Fitting a nanobody to outer membrane protein P6

The starting design is a 123-residue nanobody that sits across a helix of its target and reaches the neighboring loops and strand. That target is outer membrane protein P6, or possibly one domain of it, from a mine drainage metagenome. Every complex here is a computed model, and every binding outcome is a prediction drawn from those models, not a measurement.

The target sequence: MVDNPGARVTLQGNTDPRGSREYNLGLGERRANSVEQAMEALGANADQFTVVSYGKERPVCNEMTEACWAKDRRVDIVYTKTE

The starting nanobody: QVQLVETGGGLVQAGGSLRLSCAASGSTSDIAIMGWFRQAPGKEREFVATILLGFDITYYADSVKGRFTISRDNGKNMVYLQMHSLKPEDTAIYYCAALDLGGEDVDEAKAYWGQGTQVTVSS

Co-folded model of the target and the binder:
Amino acid sequence: MVDNPGARVTLQGNTDPRGSREYNLGLGERRANSVEQAMEALGANADQFTVVSYGKERPVCNEMTEACWAKDRRVDIVYTKTE
Amino acid sequence: QVQLVETGGGLVQAGGSLRLSCAASGSTSDIAIMGWFRQAPGKEREFVATILLGFDITYYADSVKGRFTISRDNGKNMVYLQMHSLKPEDTAIYYCAALDLGGEDVDEAKAYWGQGTQVTVSS
């Protein structure tokens, strides 16, 4: 019933810092694409999604521990107005 | 692990109303989307309605627009499908689905499904 055509859903792929910058850009993109495909399979409209990858460039945790790295292996969902 | 349990199905007259509930339990903090699908005898499972939990953005199948409303209970992992103006064609098993982004290790998103609840609309 209700669409929100004034919003964009951005899926931001992220990785931990291990590995090259280029490798992690690719990994982040694959991670975000997998999430998009799964959301579309559950009925979300493909036209509202944007996939980006930040690779390892947007860490949320900077310690060299597995617990910290696990927090960076993530897909963030960001909603923005398209006005 | 996420577990989904549907309730609220039953027998209702055409033109009537029902409200389905889906309770999610387990590791629910990373659920991004929840929705409803249905499967009538002899047909493939079809999309009914879904809600993105971030901004409560909703999507509906054309066949239910204006009659069904998906909603959720903030912070309680409950998603509802309010059904009005039910038709015999709405008769199906209704399944709840959720997409979990998998907390600490999100190599692939994982979809979870409930066991379903029967809705039967008599003429």

Residues are numbered sequentially along each chain, without an antibody numbering scheme. The nanobody's Ile33, Phe37, Thr50 and Trp113 gather around Leu42 on the target helix, while its Phe47 lies against target Gly43. From CDR2, the second binding loop, Phe55 and Ile57 meet target Tyr79, and Tyr59 covers the loop after the helix. From CDR3, Leu99 and Leu101 rest on a hydrophobic patch shared by helix and strand.

The first mutant is F55Y/L101N. Phe55 rests on target Tyr79, and Leu101 on target Val35 and Ile77. Is the mutant a better binder than the starting design, our baseline? No, it is predicted to bind far worse, and no reliable pose emerges. Putting polar asparagine on a greasy patch is a plausible cause, though the two substitutions are not tested separately.

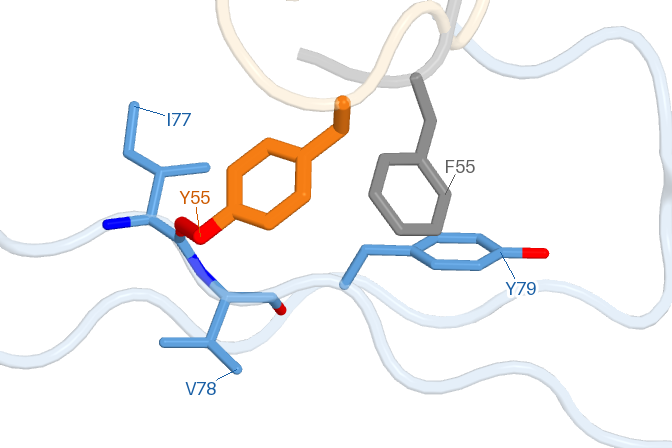
F55Y beside target Ile77, Val78 and Tyr79, with the old side chain in gray, the new one in orange and target residues in blue. Dashes in these pictures mark polar contacts in a single prediction; the description keeps to bonds found in a majority of the models.

Val106 in CDR3 has no lasting contact with the target. How would V106S change the interaction? It is predicted to weaken it greatly, leaving the nanobody's placement uncertain. The contacts don't explain this, although valine might help the loop hold its shape.

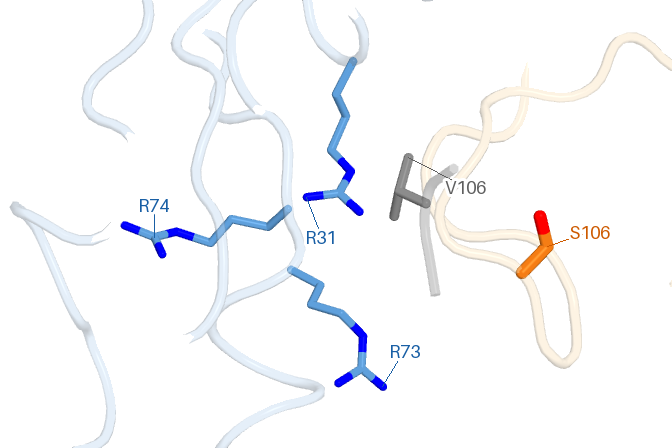
V106S, laid onto the baseline pose, near target Arg31, Arg73 and Arg74.

Does F55T, which removes the nanobody's ring from beside target Tyr79, make a weaker binder? Yes, the prediction is weaker, with no dependable pose. Threonine is probably too small to replace the broad contact between two aromatic side chains.

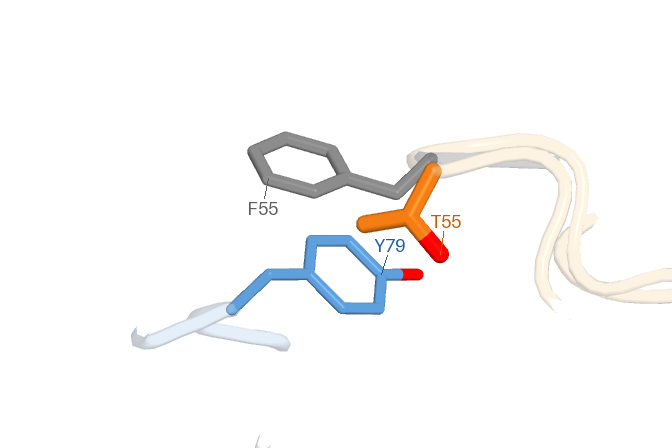
F55T next to target Tyr79.

Gly103 and Asp105 in CDR3 both just graze target Arg73. Does G103T/D105T affect binding? It doesn't appear to in the model. Neither threonine finds a steady partner, which may be why so little changes, although nanobody Val106 now leans on target Arg31. The pair is not kept.

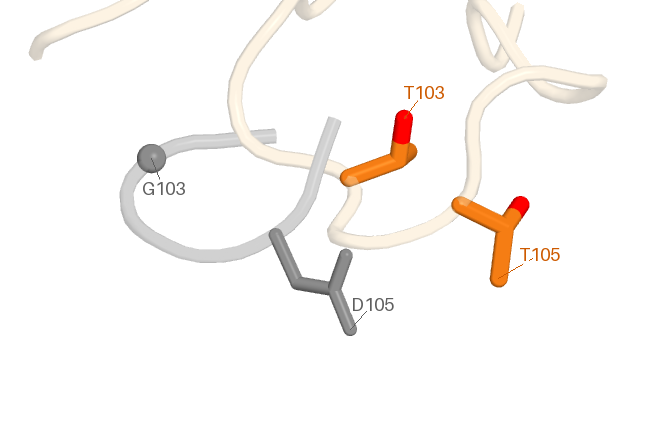
G103T/D105T, with the old binder laid onto the new pose and no target residue close enough to draw.

Gly54 in CDR2 only brushes target Tyr79. Would you agree that G54V makes a better binder? The prediction disagrees: it binds worse, and its pose is uncertain. Glycine allows backbone shapes that branched valine resists, so the substitution may distort the loop or crowd its neighbors.

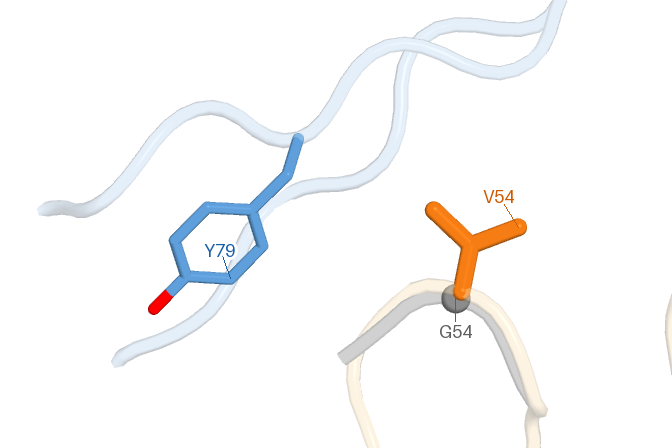
G54V beside target Tyr79.

Asp107 in CDR3 makes no consistent target contact. What would D107S do to the interaction? Likely nothing, as predicted binding stays about level. Serine finds no regular partner either, suggesting that the charge matters little in this baseline, which stays as it is.

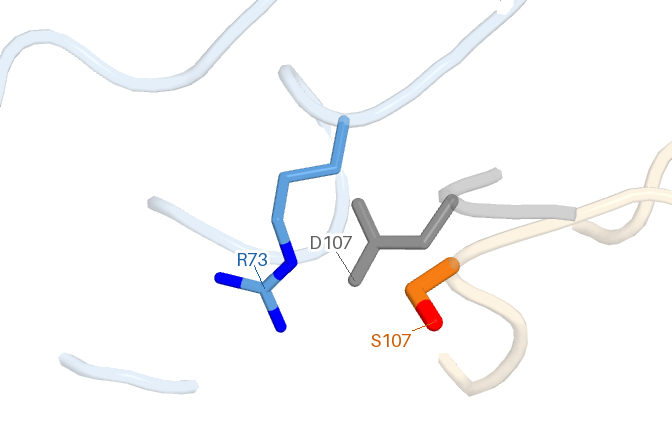
D107S near target Arg73, with the old binder laid onto the new pose.

The nanobody's Tyr59 lies against target Ala44, Asn45 and Gln48, and hydrogen-bonds to the last of these. Is Y59A a weaker binder? Yes, far weaker by prediction, with no convincing pose. Alanine removes both ring and hydroxyl, probably leaving this stretch of the target uncovered.

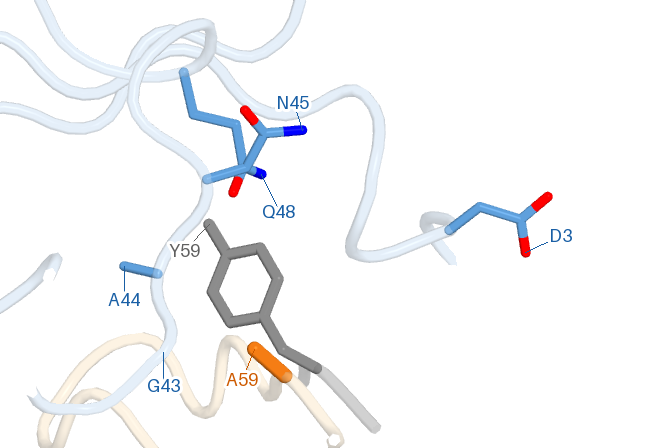
Y59A among target Asp3, Gly43, Ala44, Asn45 and Gln48.

G54L/L101M replaces the glycine at the edge of target Tyr79 and the leucine on target Val35 and Ile77. Does it affect binding? It seems to: computed binding weakens sharply, and the pose cannot be trusted. Leucine may strain CDR2, as valine may have, or flexible methionine may fit the patch poorly. Either could be responsible.

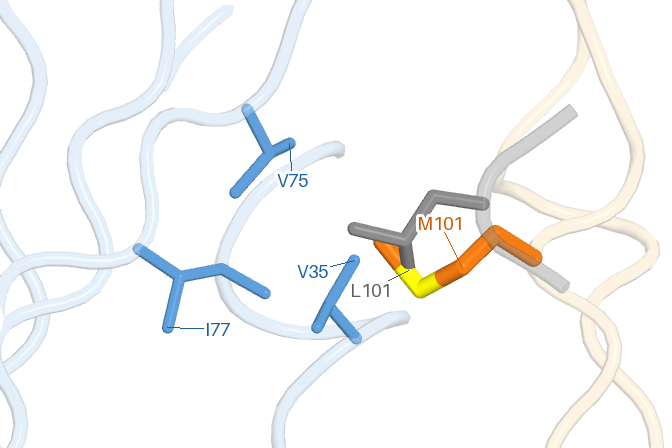
L101M against target Val35, Val75 and Ile77.

In CDR3, Gly103 skims target Arg73, while Asp107 has no steady partner. Does the claim that G103P/D107G binds better hold up? No, it is predicted to bind far worse, without a settled pose. Proline restricts the backbone and removes its amide hydrogen, while glycine loosens it, so either might reshape the loop.

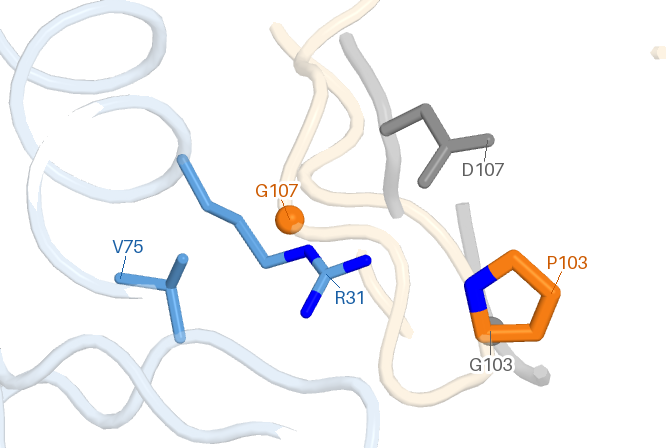
G103P/D107G, laid onto the baseline pose, with target Arg31 and Val75.

The nanobody's Leu99 sits on Ala38 and Met39 of the target helix. How would L99M change the interaction? It is expected to weaken it severely, and no clear pose results. Both side chains are hydrophobic, so leucine's compact, branched shape may be what this spot needs.

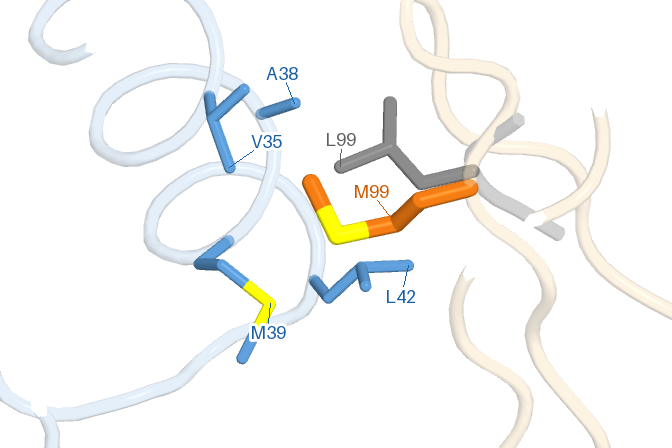
L99M facing target Val35, Ala38, Met39 and Leu42.

Gly102 in CDR3 has no stable hold on the target. Might G102N make a weaker binder? Not weaker, just about equivalent in the prediction. Nanobody Val106 gains a contact with target Arg31, but the asparagine engages nothing steadily and may simply face solvent. The baseline stands.

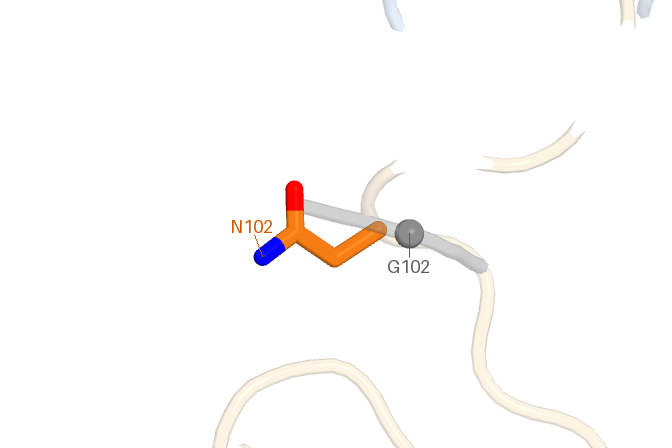
G102N, with no target residue near enough to be drawn.

The nanobody's Glu104 lightly touches target Ala70 and Arg73. Does reversing its charge with E104R affect binding? Apparently not, since the predicted result is about the same. The new arginine lies against target Arg73 despite their like charges, which suggests that charge here is not decisive. It is not carried forward.

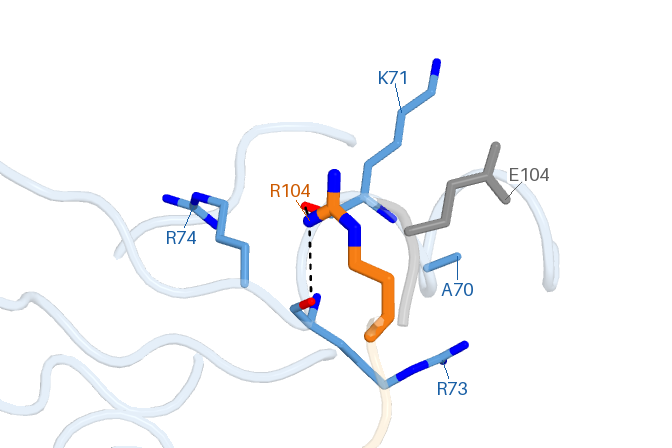
E104R near target Ala70, Lys71, Arg73 and Arg74, with the old binder laid onto the new pose.

Thr50 in CDR2 nestles against target Leu42 and Gly43 and hydrogen-bonds to the Leu42 backbone. Is T50Y the better binder? No, predicted binding is far worse, with no reliable placement. Tyrosine also has a hydroxyl, but carries it at the end of a large ring that probably cannot fit so close to the helix end.

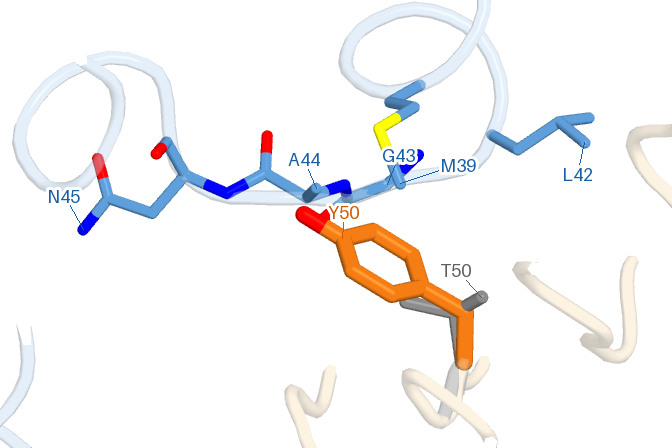
T50Y, laid onto the baseline pose, with target Met39, Leu42, Gly43, Ala44 and Asn45.

F55Y/Y59W changes two CDR2 rings, the first resting on target Tyr79 and the second on target Ala44, Asn45 and Gln48. How would it alter the interaction? It is predicted to strengthen it, and this mutant becomes the baseline.

Tyr55 contacts target Val78 and Tyr79 and hydrogen-bonds to the backbone of Ile77 and Tyr79. Trp59 keeps target Ala44 and Asn45 but gives up Gln48. Elsewhere, nanobody Leu52 gains target Ile77, and Leu99 gains target Leu42. A hydroxyl suits the exposed backbone of a strand, and a broader ring may suit the loop, but the credit belongs to the pair.

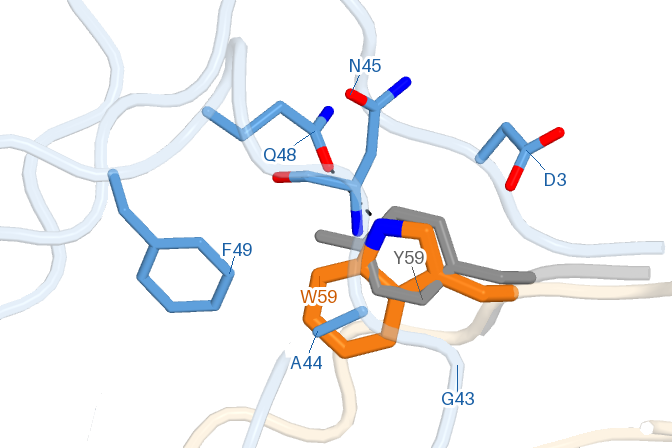
Y59W among target Asp3, Gly43, Ala44, Asn45, Gln48 and Phe49.

In this baseline, the nanobody's Gly103 has no steady target contact. Does G103F make it a weaker binder? It is predicted to be stronger, in fact, and the substitution is kept.

Phe103 settles against target Arg31, Arg73, Arg74 and Val75, and its backbone hydrogen-bonds with Arg73, including to that residue's own backbone. Arginines offer long aliphatic stems and flat charged tips, both good company for a ring, so phenylalanine probably anchors a loose part of CDR3. The nanobody's Ile57 and Thr58 also pick up target Asn4, and Leu52 reaches target Tyr79, while Thr50 loses target Gly43 and Leu99 loses target Met39.

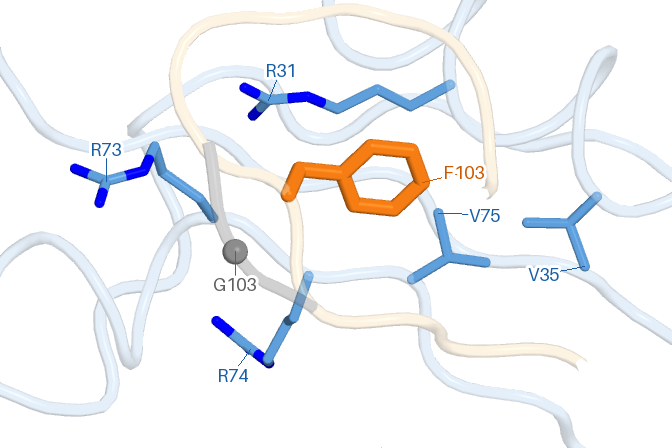
G103F with target Arg31, Val35, Arg73, Arg74 and Val75, the old binder laid onto the new pose.

The nanobody's Leu101 still spans target Val35 and Ile77. Does shortening it with L101V affect binding? It seems to: predicted binding improves, and the substitution joins the baseline. Val101 keeps Val35, lets go of Ile77 and forms a backbone-to-backbone hydrogen bond with target Val75. The smaller side chain probably lets the two main chains come close enough to pair.

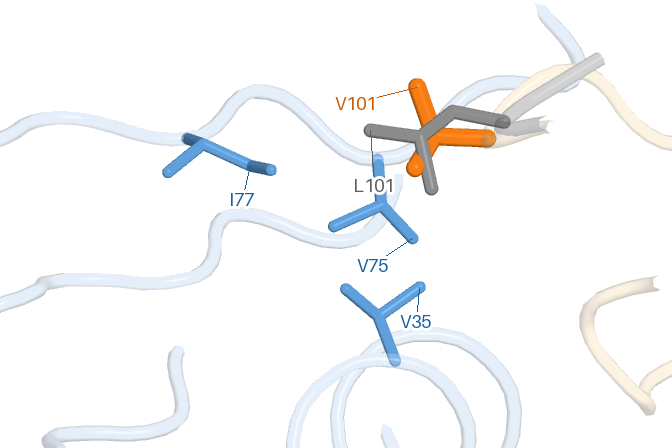
L101V beside target Val35, Val75 and Ile77.

V101I adds one carbon to the valine that touches target Val35 and pairs with target Val75. Would you agree that it binds better? The prediction says far worse, so valine stays. Ile101 touches Val35 and Ile77, but the backbone bond is gone. Other contacts shuffle, with nanobody Trp59 trading target Asp3 for Gln48 and Leu52 losing target Tyr79. Since neither leucine nor isoleucine makes the bond, the extra bulk likely holds the main chains apart.

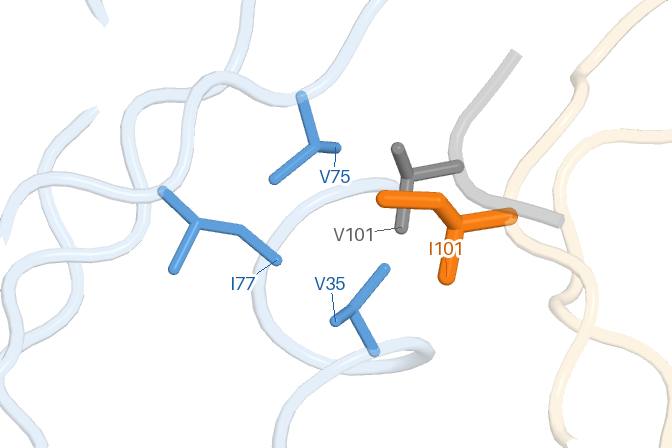
V101I beside target Val35, Val75 and Ile77.

The nanobody's Thr50 now rests on target Ala44 and still hydrogen-bonds to the Leu42 backbone. How would T50D change the interaction? It is predicted to weaken it, and is not kept. Aspartate only grazes target Leu42, Gly43 and Ala44, while nanobody Trp59 loses Gly43 and Leu99 gains Leu42. The end of this helix likely presents carbonyl oxygens, which welcome a hydroxyl donor but offer little to a negative carboxylate.

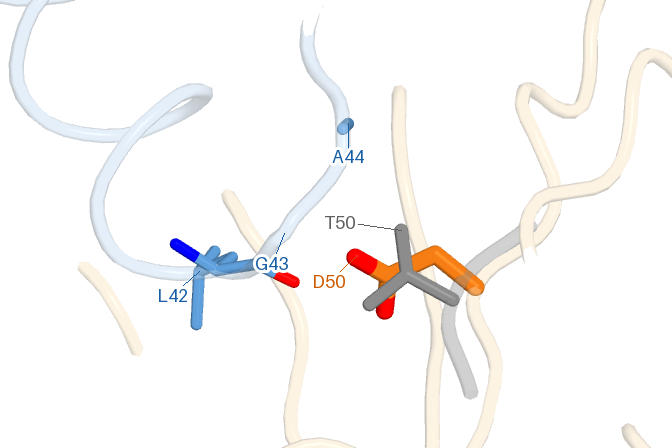
T50D next to target Leu42, Gly43 and Ala44.

The best design overall is F55Y/Y59W/L101V/G103F, which is predicted to bind far better than the start and has a confidently modeled interface.

Its sequence: QVQLVETGGGLVQAGGSLRLSCAASGSTSDIAIMGWFRQAPGKEREFVATILLGYDITWYADSVKGRFTISRDNGKNMVYLQMHSLKPEDTAIYYCAALDVGFEDVDEAKAYWGQGTQVTVSS

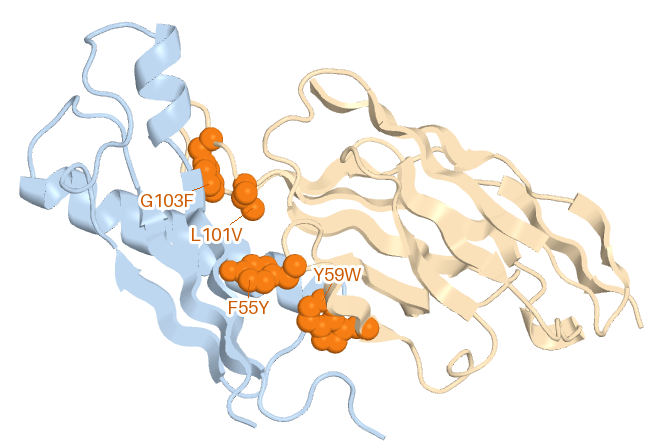
The whole final complex, with the target in pale blue, the nanobody in pale orange and the side chains that differ from the start as orange spheres.

For this target, the predictions favor a hydrophobic grip on the helix, flanked by hydrogen bonds to exposed backbone. The nanobody's framework residues Phe37, Phe47 and Trp113 surround target Leu42, and a branched leucine at 99 covers target Ala38. Position 50 does best with a small, neutral hydrogen-bond donor, threonine.

Around that core, the models prefer aromatic residues: Tyr55 on the strand at target Ile77 to Tyr79, together with Trp59 on the loop at target Gly43 to Asn45, and Phe103 among the target's arginines. Position 101 favors valine, hydrophobic yet apparently short enough to allow backbone pairing with target Val75. At the rim, the final model also has salt bridges from nanobody Lys65 to target Asp3 and from nanobody Asp107 to target Arg30, though their worth in that design is untested.

The predictions argue against removing the rings at 55 or 59, putting bulk or negative charge at 50, enlarging Gly54, using methionine at 99 or going larger than valine at 101. The CDR3 stretch from 102 to 107 tolerates several polar substitutions in the starting design, but V106S and G103P/D107G warn that a residue with little target contact is not always free to change.